Substitutions in a Nanobody Designed Against Cobalamin Adenosyltransferase

The target was a bacterial cobalamin adenosyltransferase: MLYQKYALTQSLALKILEAVTNKAKEFGIKINAAIVDEGANLKAFIRMDEAALLSSDIAQNKAYTAAAFGKPTHEWYPMIKDEPALLTGIVHTDKLVVFGGGIPLIYNSIIVGGIGVSGGSAIEDVQCAEAGAKVFEQYAYLNL

The starting nanobody, numbered sequentially rather than by an antibody scheme, was: EVQLVESGGGLVQAGGSLRLSCVASGITLSSHVMAWYRQPPGNERDWVATIGFYSTFYADSVKGRFTVSRDNAKNTLYLQMNSLEPEDTATYYCWDNYRKIWGQGTLVTVSS

The predicted pose of the binder on its target:
Amino acid sequence: MLYQKYALTQSLALKILEAVTNKAKEFGIKINAAIVDEGANLKAFIRMDEAALLSSDIAQNKAYTAAAFGKPTHEWYPMIKDEPALLTGIVHTDKLVVFGGGIPLIYNSIIVGGIGVSGGSAIEDVQCAEAGAKVFEQYAYLNL
Amino acid sequence: EVQLVESGGGLVQAGGSLRLSCVASGITLSSHVMAWYRQPPGNERDWVATIGFYSTFYADSVKGRFTVSRDNAKNTLYLQMNSLEPEDTATYYCWDNYRKIWGQGTLVTVSS
Repeated sequence: MLYQKYALTQSLALKILEAVTNKAKEFGIKINAAIVDEGANLKAFIRMDEAALLSSDIAQNKAYTAAAFGKPTHEWYPMIKDEPALLTGIVHTDKLVVFGGGIPLIYNSIIVGGIGVSGGSAIEDVQCAEAGAKVFEQYAYLNL
Repeated sequence: EVQLVESGGGLVQAGGSLRLSCVASGITLSSHVMAWYRQPPGNERDWVATIGFYSTFYADSVKGRFTVSRDNAKNTLYLQMNSLEPEDTATYYCWDNYRKIWGQGTLVTVSS
């Protein structure tokens, strides 16, 4: 048996990144932003000029985590804080990010991809990712 | 069983306000993209507003006058309708985009 998936288009991924970077400019911050597809493979990436290089991998890992788990990365800590073995052990999981800045892209309860943003405060990274998610929703749900 | 039940319709004078409610059961409303549609008498159903996870969208004819919102604790979708016009007269329906289901509708009549 087979099931169907949605493939995020190049065009939509670039529109999402534009919204993300425009929000970063409003905050006066320099960020890295990554979009992953439904398999959590890198689909699109942008590093703003003067953005910290360390944030490149972090943004990609946030996008990966969001798509691979299907939840915003900031929702991890409340889920695990009262499970000491999980809280201390999960940090050894490759690419996992448990702090804000990653948001899954979901259409009709199906994960289409993920956004990851790094370079500002955790709140700023989340708000930049949310600006991208709003653009995704506009194109995915506009004709509802 | 999934059900959407609209309420809050009625007769209102032009320029008035109404708030419609849509109570959901059998689903967690915050986990779905939801919408309001309306069907004017003798006409096809028209899209009014959509609420996503991060954004809201409105038909041009209602933008600035109507506001869609939800209360997750009450599992209820709302449509605040201000500055009502006779052209807003319709049966208003709640729509769950994931389950592809309609509510039963609530009639709004705007008198001139």

All structures and outcomes below came from comparing computed predictions, not from measurement.

The first mutant combined S55R in CDR2 with Y98S in CDR3, and ranked worse than the starting sequence. Ser55 had made two hydrogen bonds to target Glu137, whereas arginine kept only the backbone one and bonded to target Gln138. Serine at position 98 lost most of the tyrosine's packing against target Asn108 and Ser109.

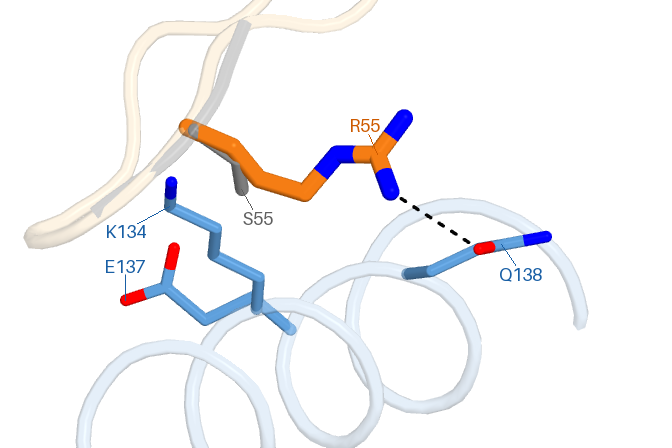
S55R, with the old side chain in gray, the new one in orange, and target Lys134, Glu137 and Gln138 in blue. The close-ups each come from a single predicted structure, whose polar contacts are dashed; only those that persist from model to model count as bonds in the text.

Together, F53Y and S55Y in CDR2 were predicted to destabilize the complex. Tyr53 gained packing against target Ile106 and a hydrogen bond to the backbone of target Ser109. These apparently did not offset the change at position 55, which again lost its side-chain bond to Glu137.

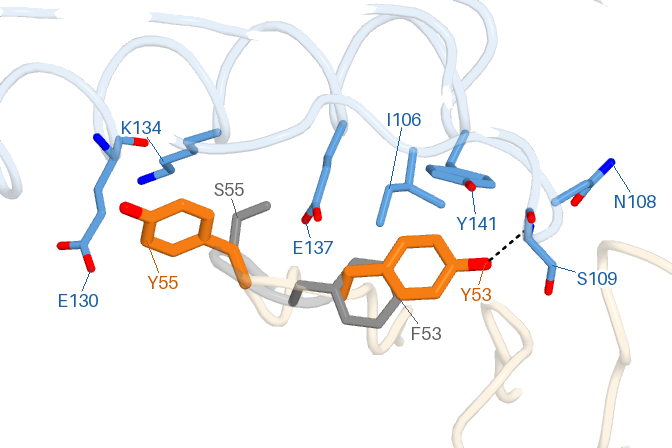
F53Y and S55Y, with target Ile106, Ser109, Lys134 and Glu137.

The CDR2 mutant carrying Y54N and S55R ranked far worse, and could not be placed reliably on the target. In the parent sequence, Tyr54 lay against target Ile103 on a strand and Glu130, Ala133 and Glu137 on a helix. Asparagine was probably too small to span that surface, although S55R may have shared the blame.

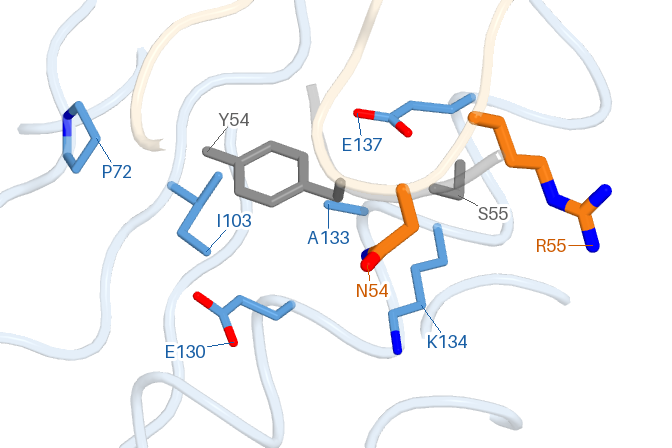
Y54N and S55R, with target Ile103, Glu130, Ala133, Lys134 and Glu137.

Pairing F53R with Y54H gave a worse ranking. Arg53 reached target Ile106, but His54, while still touching target Ile103, Ala133 and Glu137, lost Glu130. The smaller, more polar ring seemed only a partial replacement for tyrosine.

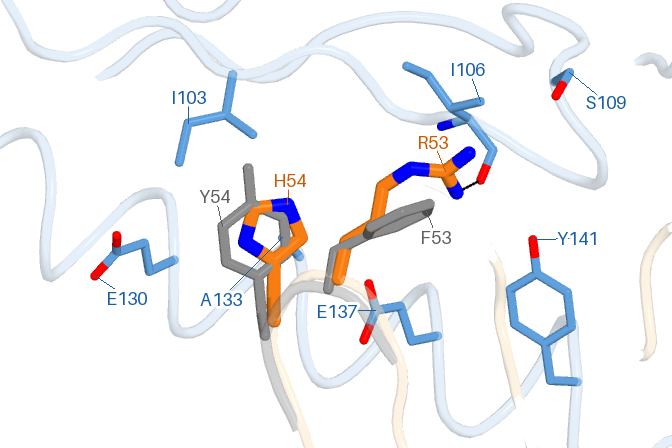
F53R and Y54H, with target Ile103, Ile106, Glu130, Ala133 and Glu137.

The CDR2 substitutions G52F and F53P were predicted to stabilize the complex, and both entered the parent sequence. Gly52 had only grazed target Glu137, whereas Phe52 rested against Glu137, Ala140 and Tyr141 on the target helix and Leu144 beyond it. Pro53, which has no amide hydrogen, lost the backbone bond to Glu137.

Nearby contacts shifted too. Target Tyr141 left binder Val33 and met Phe57 and framework Trp47, while binder Ser55 moved its packing from Lys134 to Glu137, which Phe57 released. Covering a largely nonpolar patch with a new ring plausibly explained the gain, though proline may also have helped by stiffening the loop.

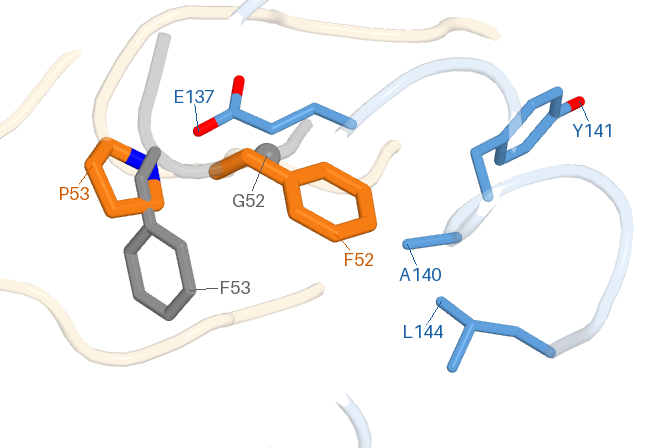
G52F and F53P, with target Glu137, Ala140, Tyr141 and Leu144.

With F57L in CDR2 and Y98W in CDR3, the nanobody ranked worse than its new parent. Leu57 did not maintain the packing of Phe57 against target Gln138 and Tyr141, and Trp98 merely preserved contact with Ser109. Binder Trp47 also lost Tyr141, and Phe52 lost Ala140 and Leu144, suggesting that these aromatic residues worked as a group.

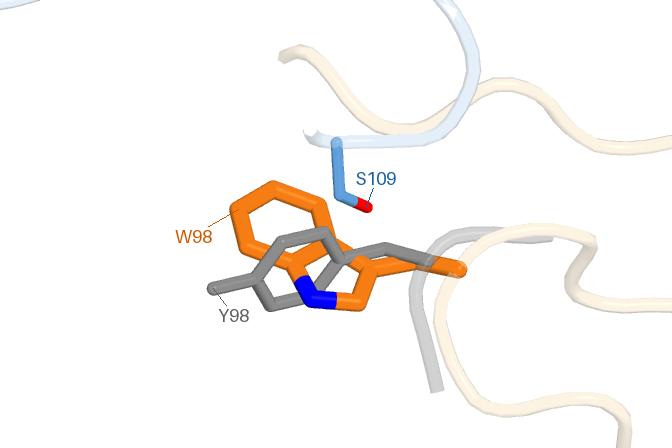
Y98W, with target Ser109.

Introducing T50V and F52V into CDR2 was predicted to destabilize the complex. Val50 and Phe57 both picked up target Leu144, but Val52 reached neither that residue nor Ala140, and Trp47 parted from target Tyr141. A short, branched side chain apparently could not cover the patch as a ring did.

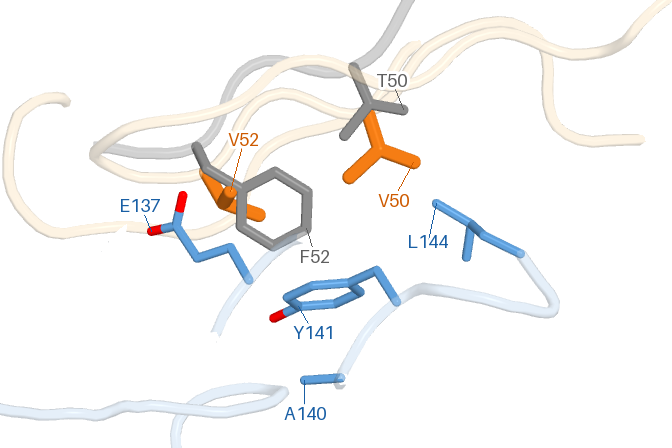
T50V and F52V, with target Glu137, Ala140, Tyr141 and Leu144.

A mutant bearing Y54F and the CDR3 substitution K100N ranked worse. Phe54 retained most of the tyrosine's contacts but lost target Lys134, and Asn100 gave up a glancing contact with target Asn108. Either the missing hydroxyl or the missing charge could have mattered.

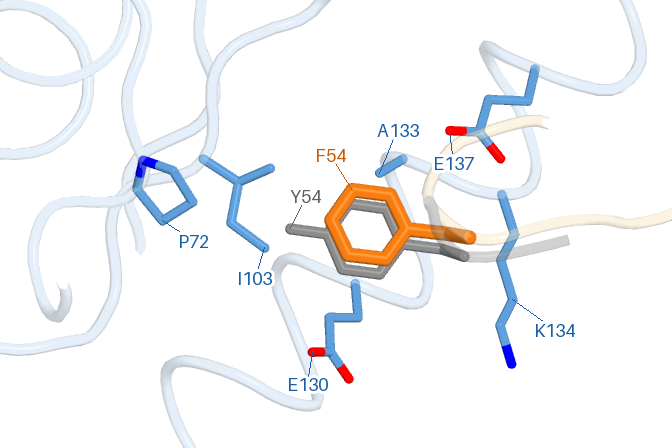
Y54F, with target Ile103, Glu130, Ala133, Lys134 and Glu137.

Y54K with F57V ranked far worse, leaving no dependable model of the complex. Two rings that had lain along the target helix were removed at once. Lysine might seem suited to target Glu130 and Glu137, but a flexible, charged chain offers little of a ring's flat packing surface.

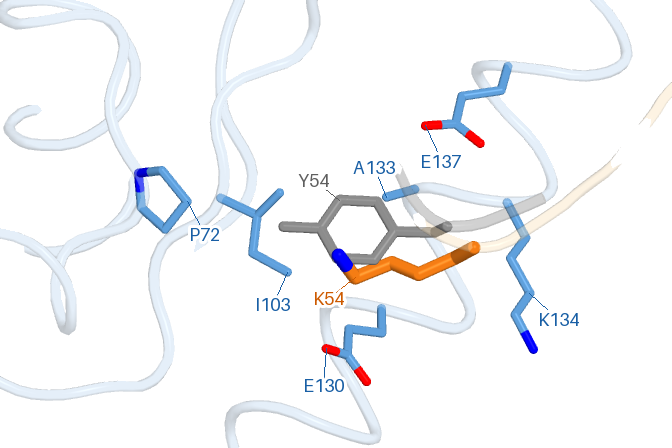
Y54K, with target Ile103, Glu130, Ala133 and Glu137.

The combination of F57Y and Y98Q was predicted to destabilize the complex. Tyr57 met target Leu142 instead of Gln138 and Tyr141, and Gln98 traded target Ser109 for Asn108. Although binder Val33 and Ser55 recovered earlier contacts, Trp47 and Phe52 suffered the same losses as in the F57L mutant. Even an added hydroxyl at position 57 may therefore have disturbed the aromatic group.

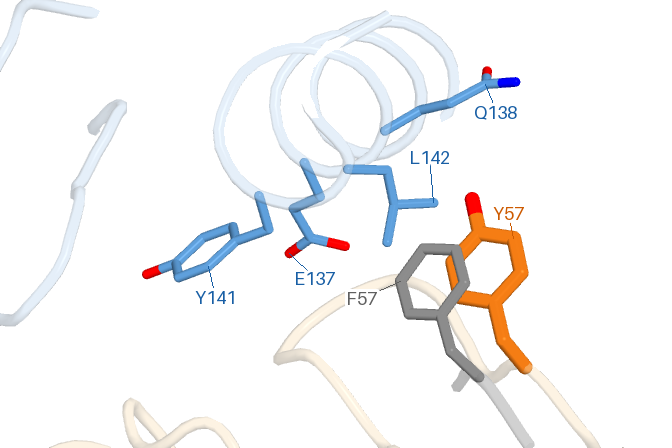
F57Y, with target Glu137, Gln138, Tyr141 and Leu142.

When P53L was joined with F57K, the ranking was far worse, and the binding arrangement became uncertain. Lysine put a charge where Phe57 had leaned on target Gln138 and Tyr141, while replacing proline may have loosened CDR2.

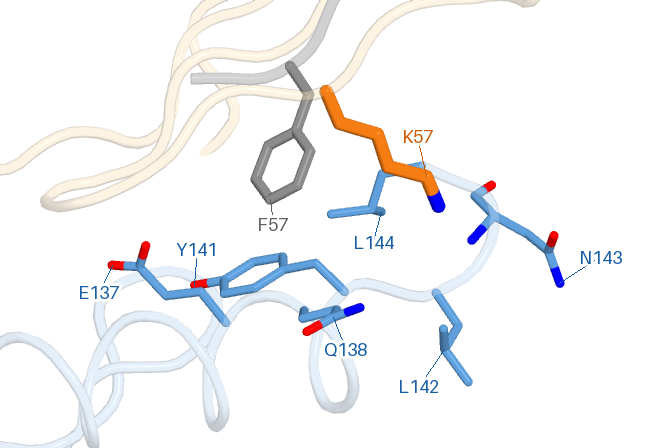
F57K, with target Glu137, Gln138, Tyr141 and Leu144.

The Y54R and S55L mutant ranked far worse, with no trustworthy position on the target. It lacked both the ring at position 54 and the serine hydroxyl that had bonded to target Glu137, so two adjacent anchors were probably lost together.

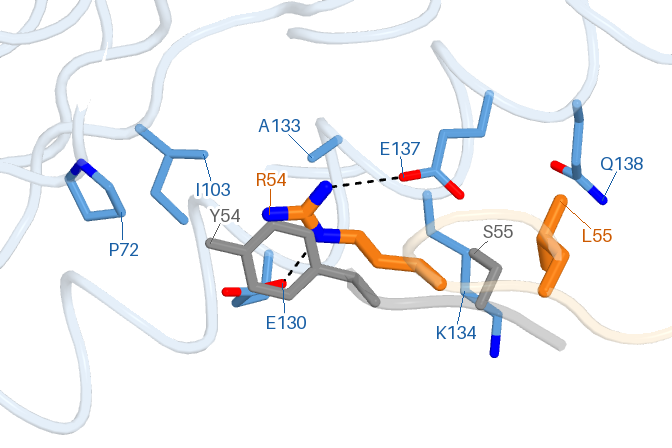
Y54R and S55L, with target Ile103, Glu130, Lys134, Glu137 and Gln138.

S31R in CDR1 and N97H in CDR3 ranked better as a pair, and both were carried into the parent sequence. Ser31 had made no lasting contact, but the longer arginine formed a salt bridge with Glu75 on a target helix, despite approaching the like charge of target Lys71. His97 settled against target Leu144, where asparagine had only brushed that residue and Asn108. Either new contact, or both, could have supplied the gain.

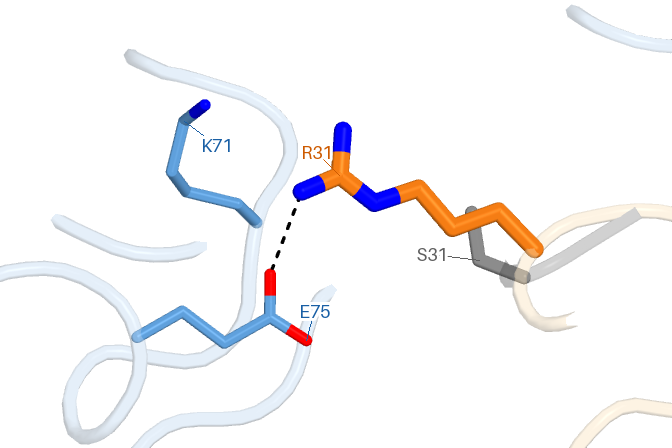
S31R, with target Lys71 and Glu75.

Against this parent, Y54F with Y98A was predicted to destabilize the complex. Phe54 kept all the tyrosine's contacts, whereas Ala98 scarcely reached target Ser109. Lost CDR3 packing was the visible change, although a cost from Y54F could not be excluded.

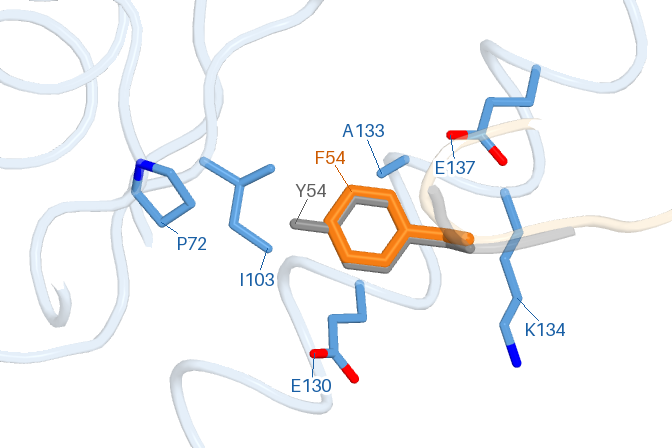
Y54F, with target Pro72, Ile103, Glu130, Lys134 and Glu137.

Combining V33A in CDR1 with Y54F also ranked worse. The contacts did not explain this, since Phe54 kept the same partners and neither residue at position 33 steadily touched the target. Every mutant containing Y54F had fallen behind its parent, which suggested a role for the hydroxyl without isolating it.

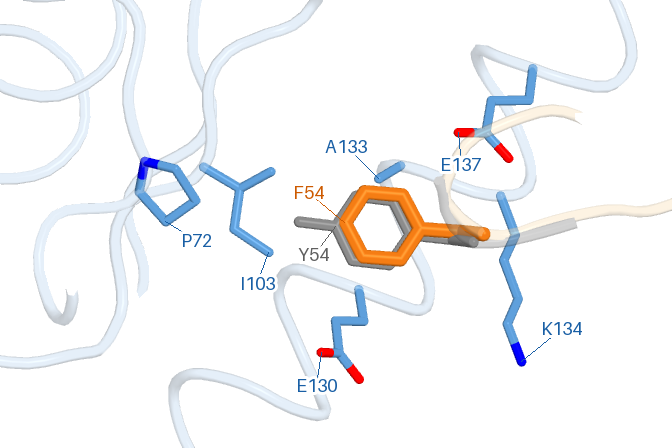
Y54F, with target Ile103, Glu130, Ala133, Lys134 and Glu137.

The best design carried S31R, G52F, F53P and N97H. It ranked far better than the starting nanobody, and its interface was predicted with moderate confidence. Its sequence was: EVQLVESGGGLVQAGGSLRLSCVASGITLSRHVMAWYRQPPGNERDWVATIFPYSTFYADSVKGRFTVSRDNAKNTLYLQMNSLEPEDTATYYCWDHYRKIWGQGTLVTVSS

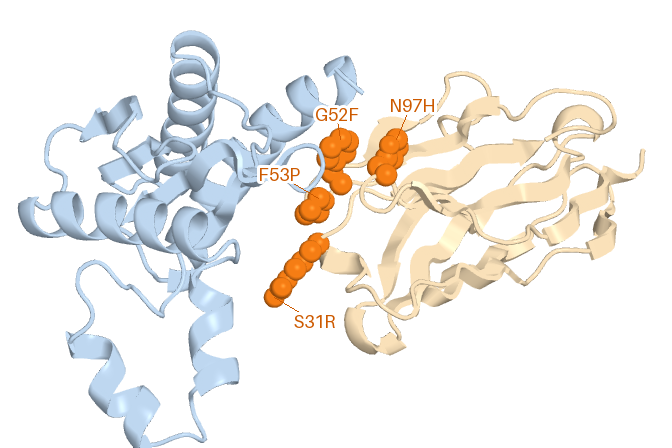
The whole final complex, with the target in pale blue, the binder in pale orange, and side chains that differ from the start as orange spheres.

The predictions favored a binder whose CDR2 covered the target helix from Glu130 to Tyr141 with aromatic rings. Phe52 occupied the patch around target Ala140, Tyr141 and Leu144, Tyr54 bridged the helix and target Ile103, and Phe57 joined framework Trp47 against Tyr141. Among them, the small, polar Ser55 supplied hydrogen bonds to target Glu137, and proline was accommodated at position 53. In the other loops, the favored design offered a long positive side chain, Arg31, to target Glu75, and the rings of His97 and Tyr98 to target Leu144 and Ser109.

Because substitutions came in pairs, these individual preferences remained inferences. The predictions argued against shrinking binder residues 52 or 98, enlarging Ser55, or even exchanging tyrosine and phenylalanine at positions 54 and 57. Least favored were mutants that combined a charged or polar, nonaromatic residue at 54 or 57 with a second change in CDR2.